Substitutions in an antibody Fv designed against a HicB-like antitoxin

The target was the HicB-like antitoxin of toxin-antitoxin system domain-containing protein.

Target sequence: MRFTAVITKEGKWYIAHCVELGVVSQGRTIEEAQANLKEAVELYIESFGREDLPESSCEVILYPFEVAI

Starting Fv, with VH and VL each numbered sequentially: VH: QVQLKESGPGLVAPSQSLSITCTVSGFSLSDYSMNWVRQPPEKGLEWLGMILSSGITTYNSALKSRLSITKDNSKSQVFLKMNSLQTDDTARYYCAMSSGGGTPDYWGQGTLVTVSA VL: NIMMTQSPSSLAVSAGEKVTMSCKSSQSLGKKDSLSSNIAWYQQKPGQSPKLLIYWASDRYSGVPDRFTGSGSGTDFTLTINSVQTEDLAVYYCHQTLFPFTFGGGTKLEIK

In silico complex, binder last:
């Protein structure tokens, strides 16, 4: 099953957020934050079961764009 | 430097809503996550939720239906709202900033909220 | 939620003694070889807000004396104070940072 991570830098740390489940994790690198988030999501599913997963499999597209300000 | 201060109602009746404001200085809310944590008298700490620098929120799953965390970056304020208070919601409520490592490292002094008939 | 169990609930020691306290999680908080373990330790002195001591299982927060040492992995974690000082009177909480965040029940340290 596919999940989407949004990773932001907060200070010297990376915060990873699972859009579908609201699970959050962190790491010193992007790779570490992603790996820790995957582990957190796996543990969340084990703890709360599969019935709490999103009803539909929506595609999430992150599309960066710029505006003049 | 980094300062956080909670301001809340003090005394609240059961079934009412709680609103607490955390006013911060020394950093930008657009750069760091903010946490809400509570501590009932003579008991341990309970994490309530967080708002990421991006504005994305995540909550303690047991309390999610009653909680709302919002912020106003321009006013340097973070807001906690909790609905349907009961007496076991009596606690000291803290806001806390995560400046690194993902864990809260700067804490306000907390504000006591008593839920009593 | 991940349950965090701290032991003992309280202890009393003389200044200069070594203290060890335990925190156990109901689920693994990370792989042993991970650069990050999802656990932190907090000190709360009477009448004060919690203060971060240790993050990522073993990393000391800025300004924390080196007598405080964190260790452990998986489900078993330890905070050690090598030579207790009188100002170390506090309740110590472990805190897991794997979502959702939870705290242990605390270990109260008293100085004789």
């Amino acid at each position: 099953m596919r999940f989407t991570a949004v990773i932001t830098k907060e200070g010297k740390w990376y915060i990873a957020h699972c859009v579908e489940l609201g699970v959050v994790s962190q790491g010193r690198t992007i790779e570490e934050a992603q790996a820790n988030l995957k582990e957190a999501v796996e543990l969340y599913i084990e703890s709360f079961g599969r019935e709490d997963l999103p009803e539909s499999s929506c595609e999430v597209i992150l599309y960066p764009f710029e505006v003049a300000i | 430097q980094v300062q956080l201060k909670e301001s809340g109602p003090g005394l609240v009746a059961p079934s009412q809503s709680l609103s607490i404001t955390c006013t911060v200085s020394g950093f930008s809310l657009s750069d760091y996550s903010m946490n809400w944590v509570r501590q009932p008298p003579e008991k341990g700490l309970e994490w309530l939720g967080m708002i990421l620098s991006s504005g994305i929120t995540t909550y303690n799953s047991a309390l999610k239906s009653r909680l709302s965390i919002t912020k106003d970056n321009s006013k340097s304020q973070v807001f906690l709202k909790m609905n349907s208070l009961q007496t076991d919601d009596t606690a000291r409520y803290y806001c806390a900033m995560s400046s690194g490592g993902g864990t809260p490292d700067y804490w306000g002094q907390g504000t006591l909220v008593t839920v009593s008939a | 939620n991940i349950m965090m169990t701290q032991s003992p609930s309280s202890l009393a020691v003389s200044a200069g003694e070594k203290v060890t306290m335990s925190c156990k999680s109901s689920q693994s908080l990370g792989k042993k070889d991970s650069l990050s373990s999802n656990i932190a330790w907090y000190q709360q002195k009477p009448g004060q807000s919690p203060k971060l001591l240790i993050y990522w299982a073993s990393d000391r927060y800025s300004g924390v004396p080196d007598r405080f040492t964190g260790s452990g992995s998986g489900t078993d974690f330890t905070l050690t104070i090598n030579s207790v000082q009188t100002e170390d009177l506090a309740v110590y909480y472990c805190h897991q940072t794997l979502f959702p965040f939870t705290f242990g029940g605390g270990t109260k340290l008293e100085i004789k």

All structures and binding outcomes below are computed predictions, with no affinity measurements behind them.

1. The first round combined VH Ser53Asn with VL Ser36Glu, and predicted affinity fell below that of the starting design, which remained the reference. In CDR-H2, VH Ser53 had hydrogen-bonded to target Glu10 through its backbone and side chain, while VL Ser36 in CDR-L1 had grazed target Glu32 and Asn36. The variant could not be placed reliably on the target, so its contacts were unknown. Crowding beside target Glu10 or charge repulsion near target Glu32 could have contributed.

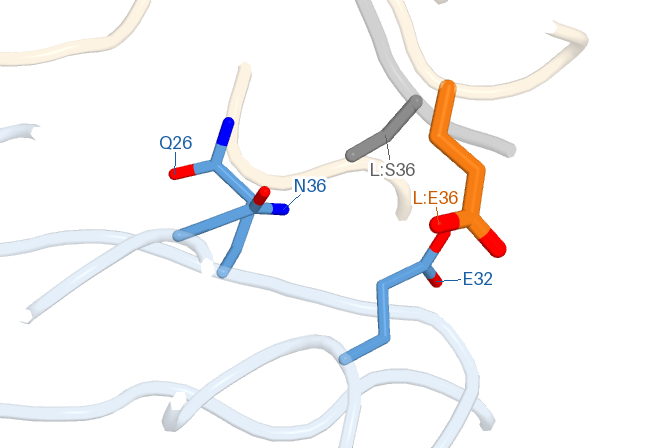
VL Ser36Glu with the variant overlaid on the earlier pose, showing the old side chain in gray, the new one in orange and target Gln26, Glu32 and Asn36 in blue. In every panel, a dashed line is a polar contact in that particular model; the text counts only contacts that most of the models share.

2. VH Gly100Tyr left predicted affinity about the same and was not kept. Glycine at this CDR-H3 position lay at the fringe of target Trp13, and so did tyrosine. The added ring was accommodated but found no substantial packing against the indole.

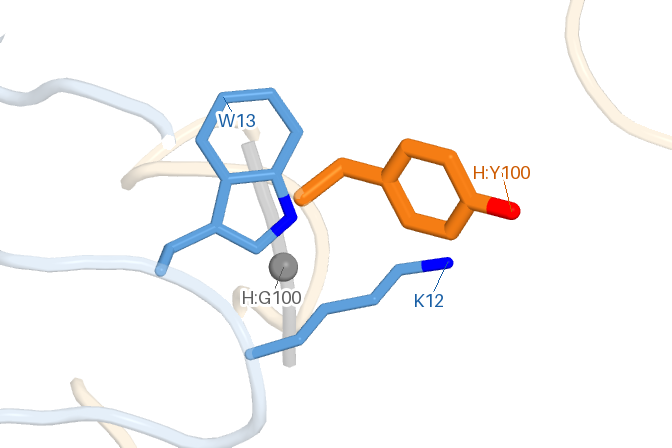
VH Gly100Tyr beside target Lys12 and Trp13.

3. With VH Ser54Asp, the Fv was predicted to bind more tightly and became the reference. The CDR-H2 serine had made no persistent contact with the target, whereas aspartate rested against Thr8 on a target strand. The somewhat longer side chain may have helped by reaching this surface, as no salt bridge appeared to account for the gain.

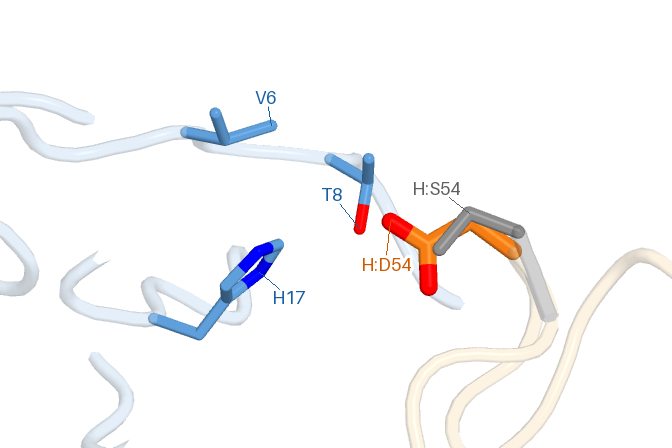
VH Ser54Asp with target Val6, Thr8 and His17.

4. VL Ser28Ile and VL Ser36Ala together made no appreciable difference to predicted affinity, and the reference stood. Before and after the change, these CDR-L1 positions only brushed target Leu43 and Asn36, respectively. The hydrophobic isoleucine gained no real packing, and the serine replaced by alanine had no hydrogen bond to the target to lose.

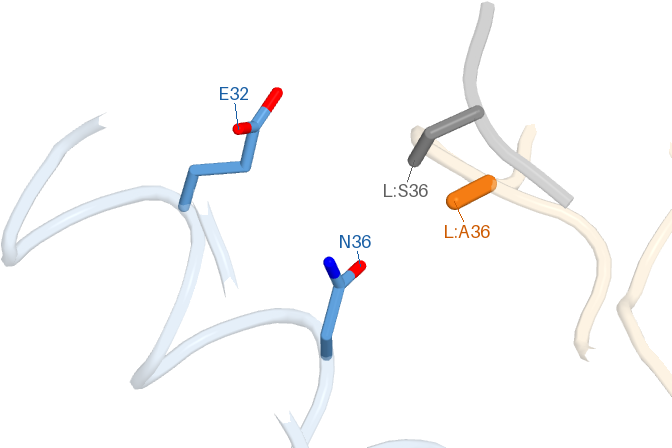
VL Ser36Ala near target Glu32 and Asn36.

5. The variant carrying VH Pro104Ile and VL Thr97Gly was predicted to bind worse and was dropped. VH Pro104 in CDR-H3 had no lasting target contact, and VL Thr97 in CDR-L3 had only skimmed target Val24 and Gln26. No dependable model of the new complex emerged, so contacts could not explain the result. Removing a proline and introducing a glycine both free the backbone, which may have unsettled the loops.

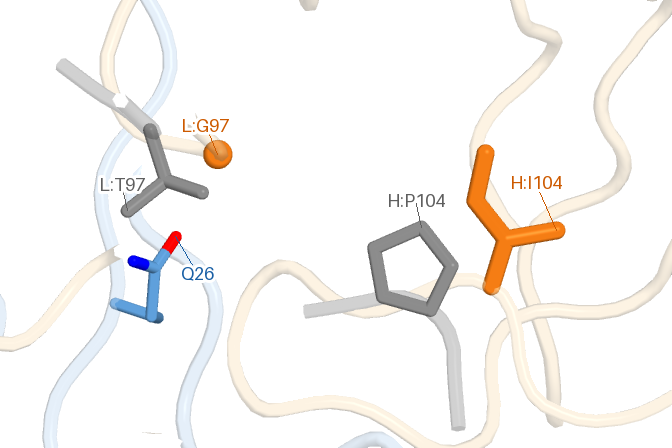
VL Thr97Gly and VH Pro104Ile with target Gln26.

6. Predicted affinity decreased with VH Asp54Asn plus VL Leu98Ile, and neither was retained. VH Asn54 lay against target Thr8 as the aspartate had. In CDR-L3, VL Leu98 had covered Ala40 and Leu43 on the target helix, but isoleucine reached only Leu43. A new hydrogen bond from the VH Gly101 backbone to target Gln26 evidently did not compensate. A poorer fit of the β-branched isoleucine was a plausible cause, although loss of the VH charge could not be excluded.

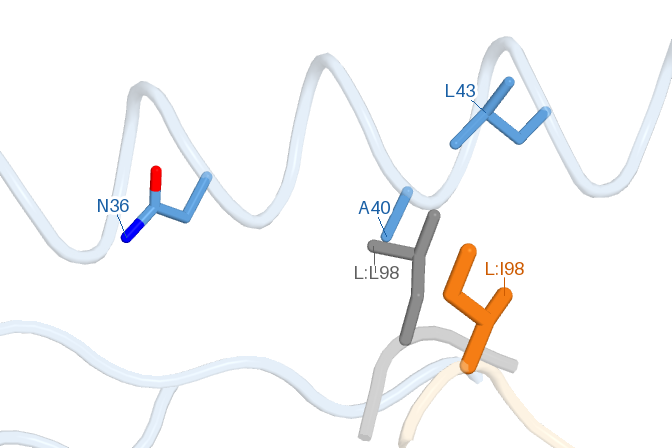
VL Leu98Ile facing target Asn36, Ala40 and Leu43.

7. VH Ser33Thr and VL Gln27Phe increased predicted affinity, and both were carried forward. In CDR-H1, VH Thr33 preserved the serine's backbone and side-chain hydrogen bonds to target Glu10. VL Gln27 in CDR-L1 had touched and hydrogen-bonded to target Ser47, whereas phenylalanine settled on target Leu43. Elsewhere, VL Ile2 met target Leu43 and VH Met50 met target Val24, while VH Leu52 drew away from target His17 and VH Asp54 from target Thr8. Better burial of hydrophobic surface was a likely explanation, but the round did not separate the substitutions.

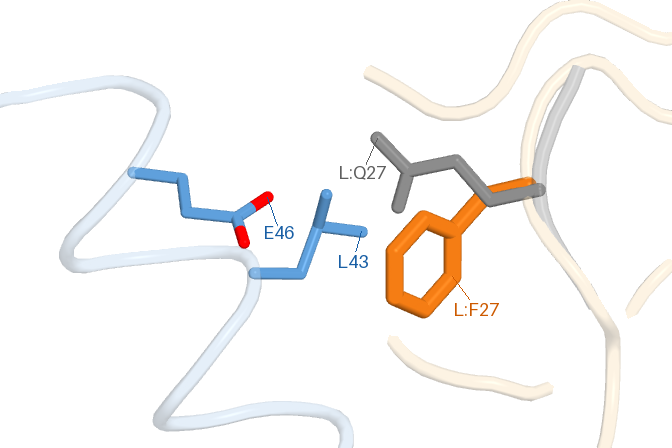
VL Gln27Phe near target Leu43 and Glu46, with the old binder overlaid on the new pose.

8. The Fv with VH Ser99Gly and VL Asn38Arg was predicted to bind better and replaced the reference. VH Ser99 in CDR-H3 had scarcely reached target Trp13, but glycine hydrogen-bonded to it through the backbone. VL Asn38 in CDR-L1 had been marginally in contact with target Gln26 and Asn36; arginine bonded to the backbone of target Asn36 and formed a salt bridge with target Glu39. VL Phe27 and VL Phe99 also gained packing against target Ser47, while VL Ile2 left target Leu43 and VL Phe99 left target Val23. Both a more pliable VH loop and a long cationic side chain facing the acidic helix could have contributed.

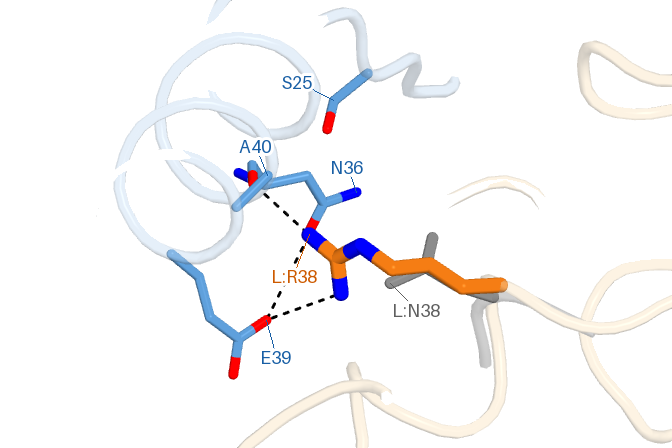
VL Asn38Arg with target Ser25, Asn36, Glu39 and Ala40, the old binder superposed on the new pose.

9. Predicted affinity was essentially unchanged by VH Asp31His with VH Ser53Gly, and the pair was not adopted. VH His31 in CDR-H1 stayed as peripheral to target Lys9, Glu10 and Gly11 as the aspartate had been. VH Gly53 kept the backbone hydrogen bond to target Glu10 but gave up the serine's side-chain bond and packing, and VL Trp56 lost contact with target Gly27. The serine hydroxyl therefore seemed dispensable, unless the histidine masked its loss.

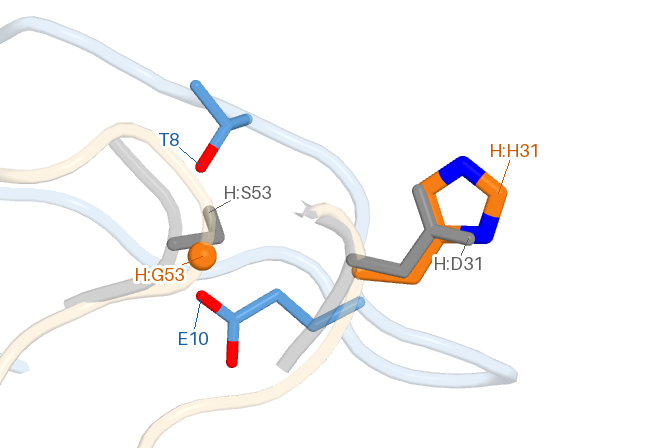
VH Ser53Gly and VH Asp31His with target Thr8 and Glu10.

10. After VL Ser28Thr and VL Phe101Tyr, predicted affinity was higher, and this variant became the reference. VL Thr28, like serine, only grazed target Leu43. VL Phe101 in CDR-L3 had lacked a stable contact, and tyrosine came just within reach of target Val24 and Gln26. These light contacts explained little. The benefit may have been indirect, since hydrogen bonds appeared from VL Ser36 to target Asn36 and from VL Tyr55 to target Arg28.

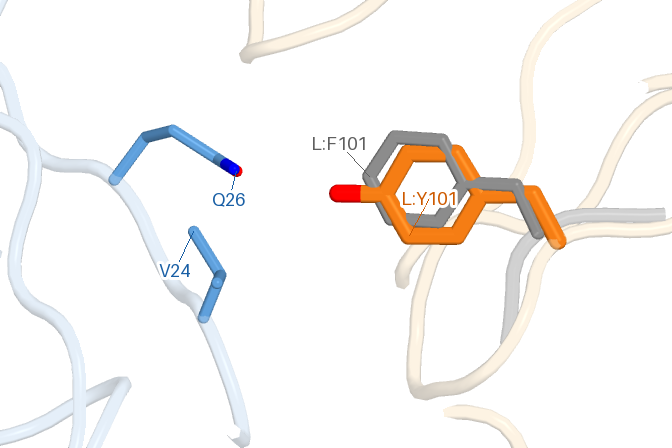
VL Phe101Tyr beside target Val24 and Gln26.

11. VH Ser53Tyr with VL Ser36Asn was predicted to bind far more weakly and was discarded. VL Asn36 maintained the hydrogen bond to target Asn36. VH Tyr53, however, lost all of the serine's contacts with target Glu10, including the backbone bond, and instead packed against and hydrogen-bonded to target His17. VH Met50 also separated from target Val24, and VH Leu52 from target Ile15. Taken with the asparagine and glycine variants, this suggested that VH position 53 needed a small residue to hold its backbone near target Glu10, though none of these substitutions was tested alone.

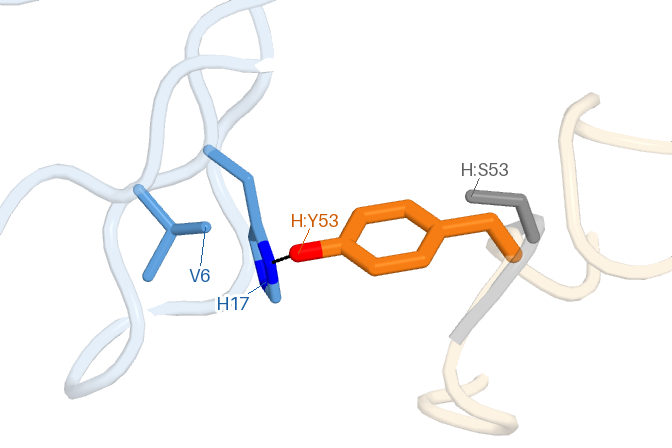
VH Ser53Tyr with target Val6 and His17, the old binder overlaid on the new pose.

12. Combining VH Gly100Pro with VL Arg38Tyr lowered predicted affinity, so the reference was kept. Proline packed against target Trp13, which glycine had only brushed. VL Tyr38 still bonded to the backbone of target Asn36, but a neutral hydrogen bond replaced the salt bridge to target Glu39, and VL Ser36 lost its bond to target Asn36. The missing charge pair was a reasonable explanation, although proline might also have strained CDR-H3.

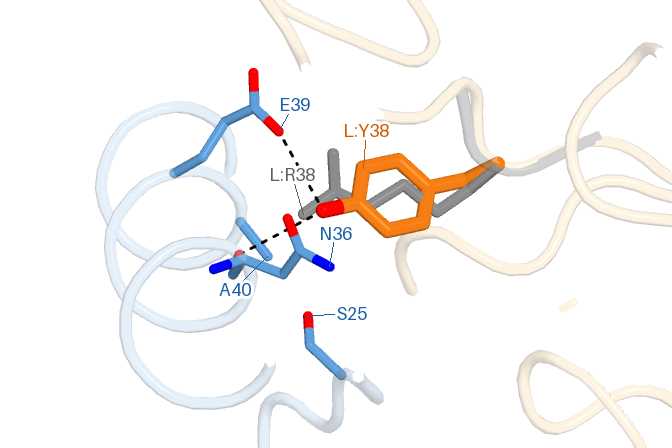
VL Arg38Tyr among target Ser25, Asn36, Glu39 and Ala40.

13. The variant with VL Ser36Arg and VL Tyr55Phe was predicted to bind about as well as the reference and went no further. VL Arg36 retained the hydrogen bond to target Asn36, packed against that residue and added a salt bridge to target Glu39. In the framework, VL Phe55 stayed on target Trp13 but lacked the hydroxyl that had bonded to target Arg28. Gain and loss may have cancelled, or another arginine may have added little where VL Arg38 already paired with the glutamate.

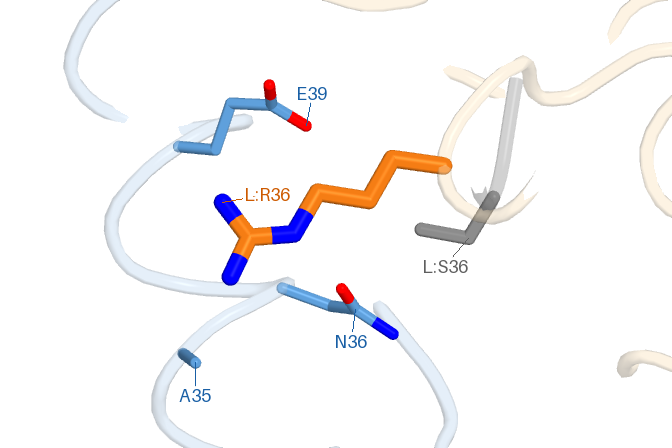
VL Ser36Arg beside target Ala35, Asn36 and Glu39.

14. VH Gly102Ala had no clear effect on predicted affinity and was not carried forward. The CDR-H3 glycine had skimmed target Gln26, whereas alanine packed against target Trp13 and Gln26. VH Asp54 regained contact with target Thr8, but the hydrogen bond from VL Ser36 to target Asn36 disappeared, possibly offsetting the extra packing.

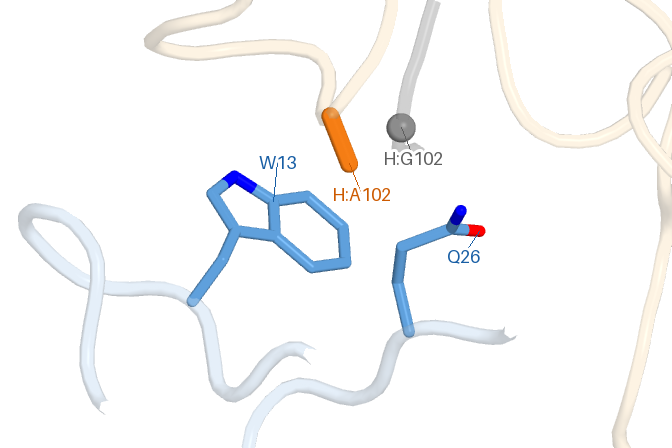
VH Gly102Ala with target Trp13 and Gln26.

15. With VL Phe27His, predicted affinity decreased, and phenylalanine was retained. It had spanned target Leu43 and Ser47, while histidine contacted only Ser47. VL Thr28 moved against target Leu43, but VH Leu52 lost its packing with target Ile15, as did VL Phe99 with target Ser47. This single substitution suggested that a larger, less polar ring suited the leucine surface, consistent with round 7.

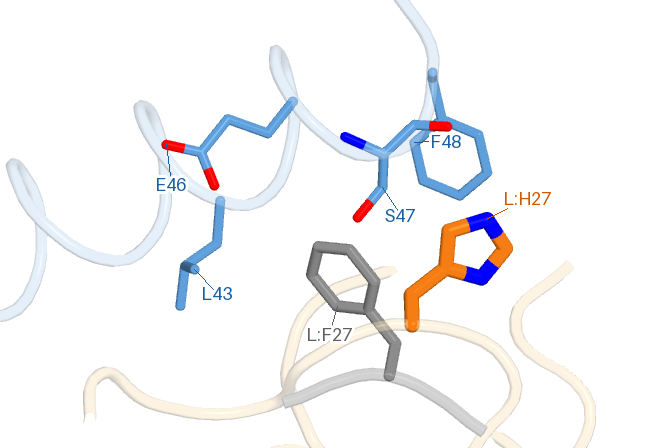
VL Phe27His near target Leu43, Glu46, Ser47 and Phe48.

16. Predicted affinity stayed roughly level with VH Thr58Pro, leaving the reference in place. Threonine and proline at this CDR-H2 position each made only glancing contact with target Gly22 and Val24, so there was apparently little at the interface to gain or lose.

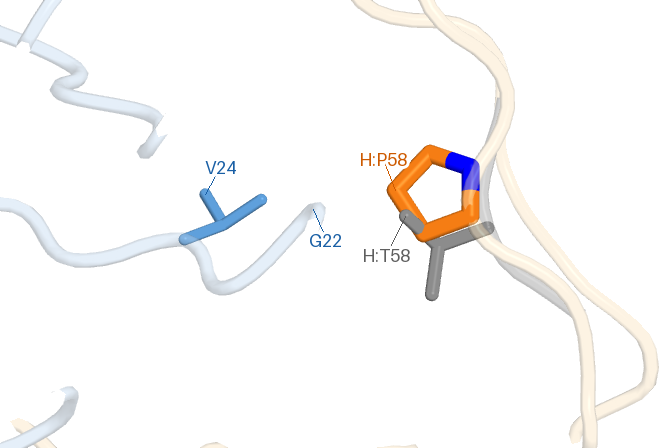
VH Thr58Pro beside target Gly22 and Val24.

The best design was the reference established in round 10. It carried Ser33Thr, Ser54Asp and Ser99Gly in VH, and Gln27Phe, Ser28Thr, Asn38Arg and Phe101Tyr in VL. It was predicted to bind far more tightly than the starting Fv, and its interface was modelled with confidence.

Final Fv: VH: QVQLKESGPGLVAPSQSLSITCTVSGFSLSDYTMNWVRQPPEKGLEWLGMILSDGITTYNSALKSRLSITKDNSKSQVFLKMNSLQTDDTARYYCAMSGGGGTPDYWGQGTLVTVSA VL: NIMMTQSPSSLAVSAGEKVTMSCKSSFTLGKKDSLSSRIAWYQQKPGQSPKLLIYWASDRYSGVPDRFTGSGSGTDFTLTINSVQTEDLAVYYCHQTLFPYTFGGGTKLEIK

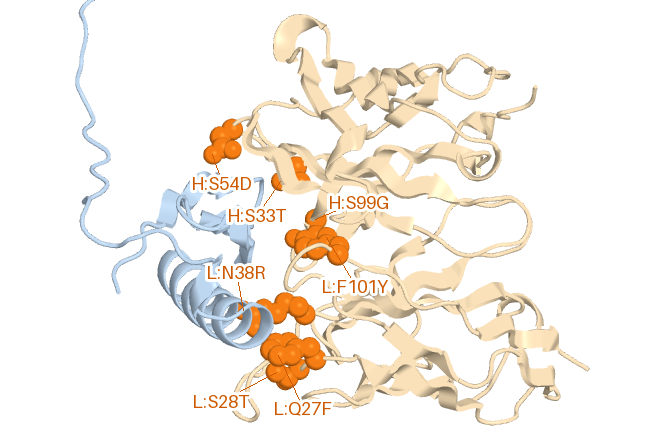
The whole final complex, with the target in pale blue, the binder in pale orange and side chains that differ from the start as orange spheres.

On the target's strands and adjoining loop, the predictions favored hydrogen bonds to Glu10 flanked by nonpolar packing. VH Thr33 and VH Ser53 supplied those bonds, and VH Tyr32 lay over target Glu10 and Gly11. At VH position 53, small size and the backbone bond appeared to matter more than the hydroxyl. The hydrophobic VH residues Met50, Leu52 and Ile56 together covered target Ile15, His17 and Val24. The aromatic VL residues Tyr55 and Trp56 packed against target Trp13, with the tyrosine also bonding to target Arg28. Aspartate was preferred to serine at VH position 54, although its contact did not persist in the final model.

Along the target helix, the predictions favored positive charge opposite the glutamates and large hydrophobic side chains around Leu43. VL Arg38 paired with target Glu39 and VL Lys31 with target Glu42, while VL Ser36 hydrogen-bonded to target Asn36. The VL residues Phe27, Leu98 and Phe99 covered the patch formed by target Ala40, Leu43, Tyr44, Ser47 and Phe48.

The predictions argued directly against histidine at VL position 27. Less certainly, because the substitutions came in pairs, they disfavored tyrosine or asparagine at VH position 53, glutamate at VL position 36, loss of the charge at VL position 38 and isoleucine at VL position 98, as well as VH Pro104Ile combined with VL Thr97Gly. Extra bulk at lightly contacting positions, as in VH Gly100Tyr and VH Gly102Ala, brought no predicted benefit.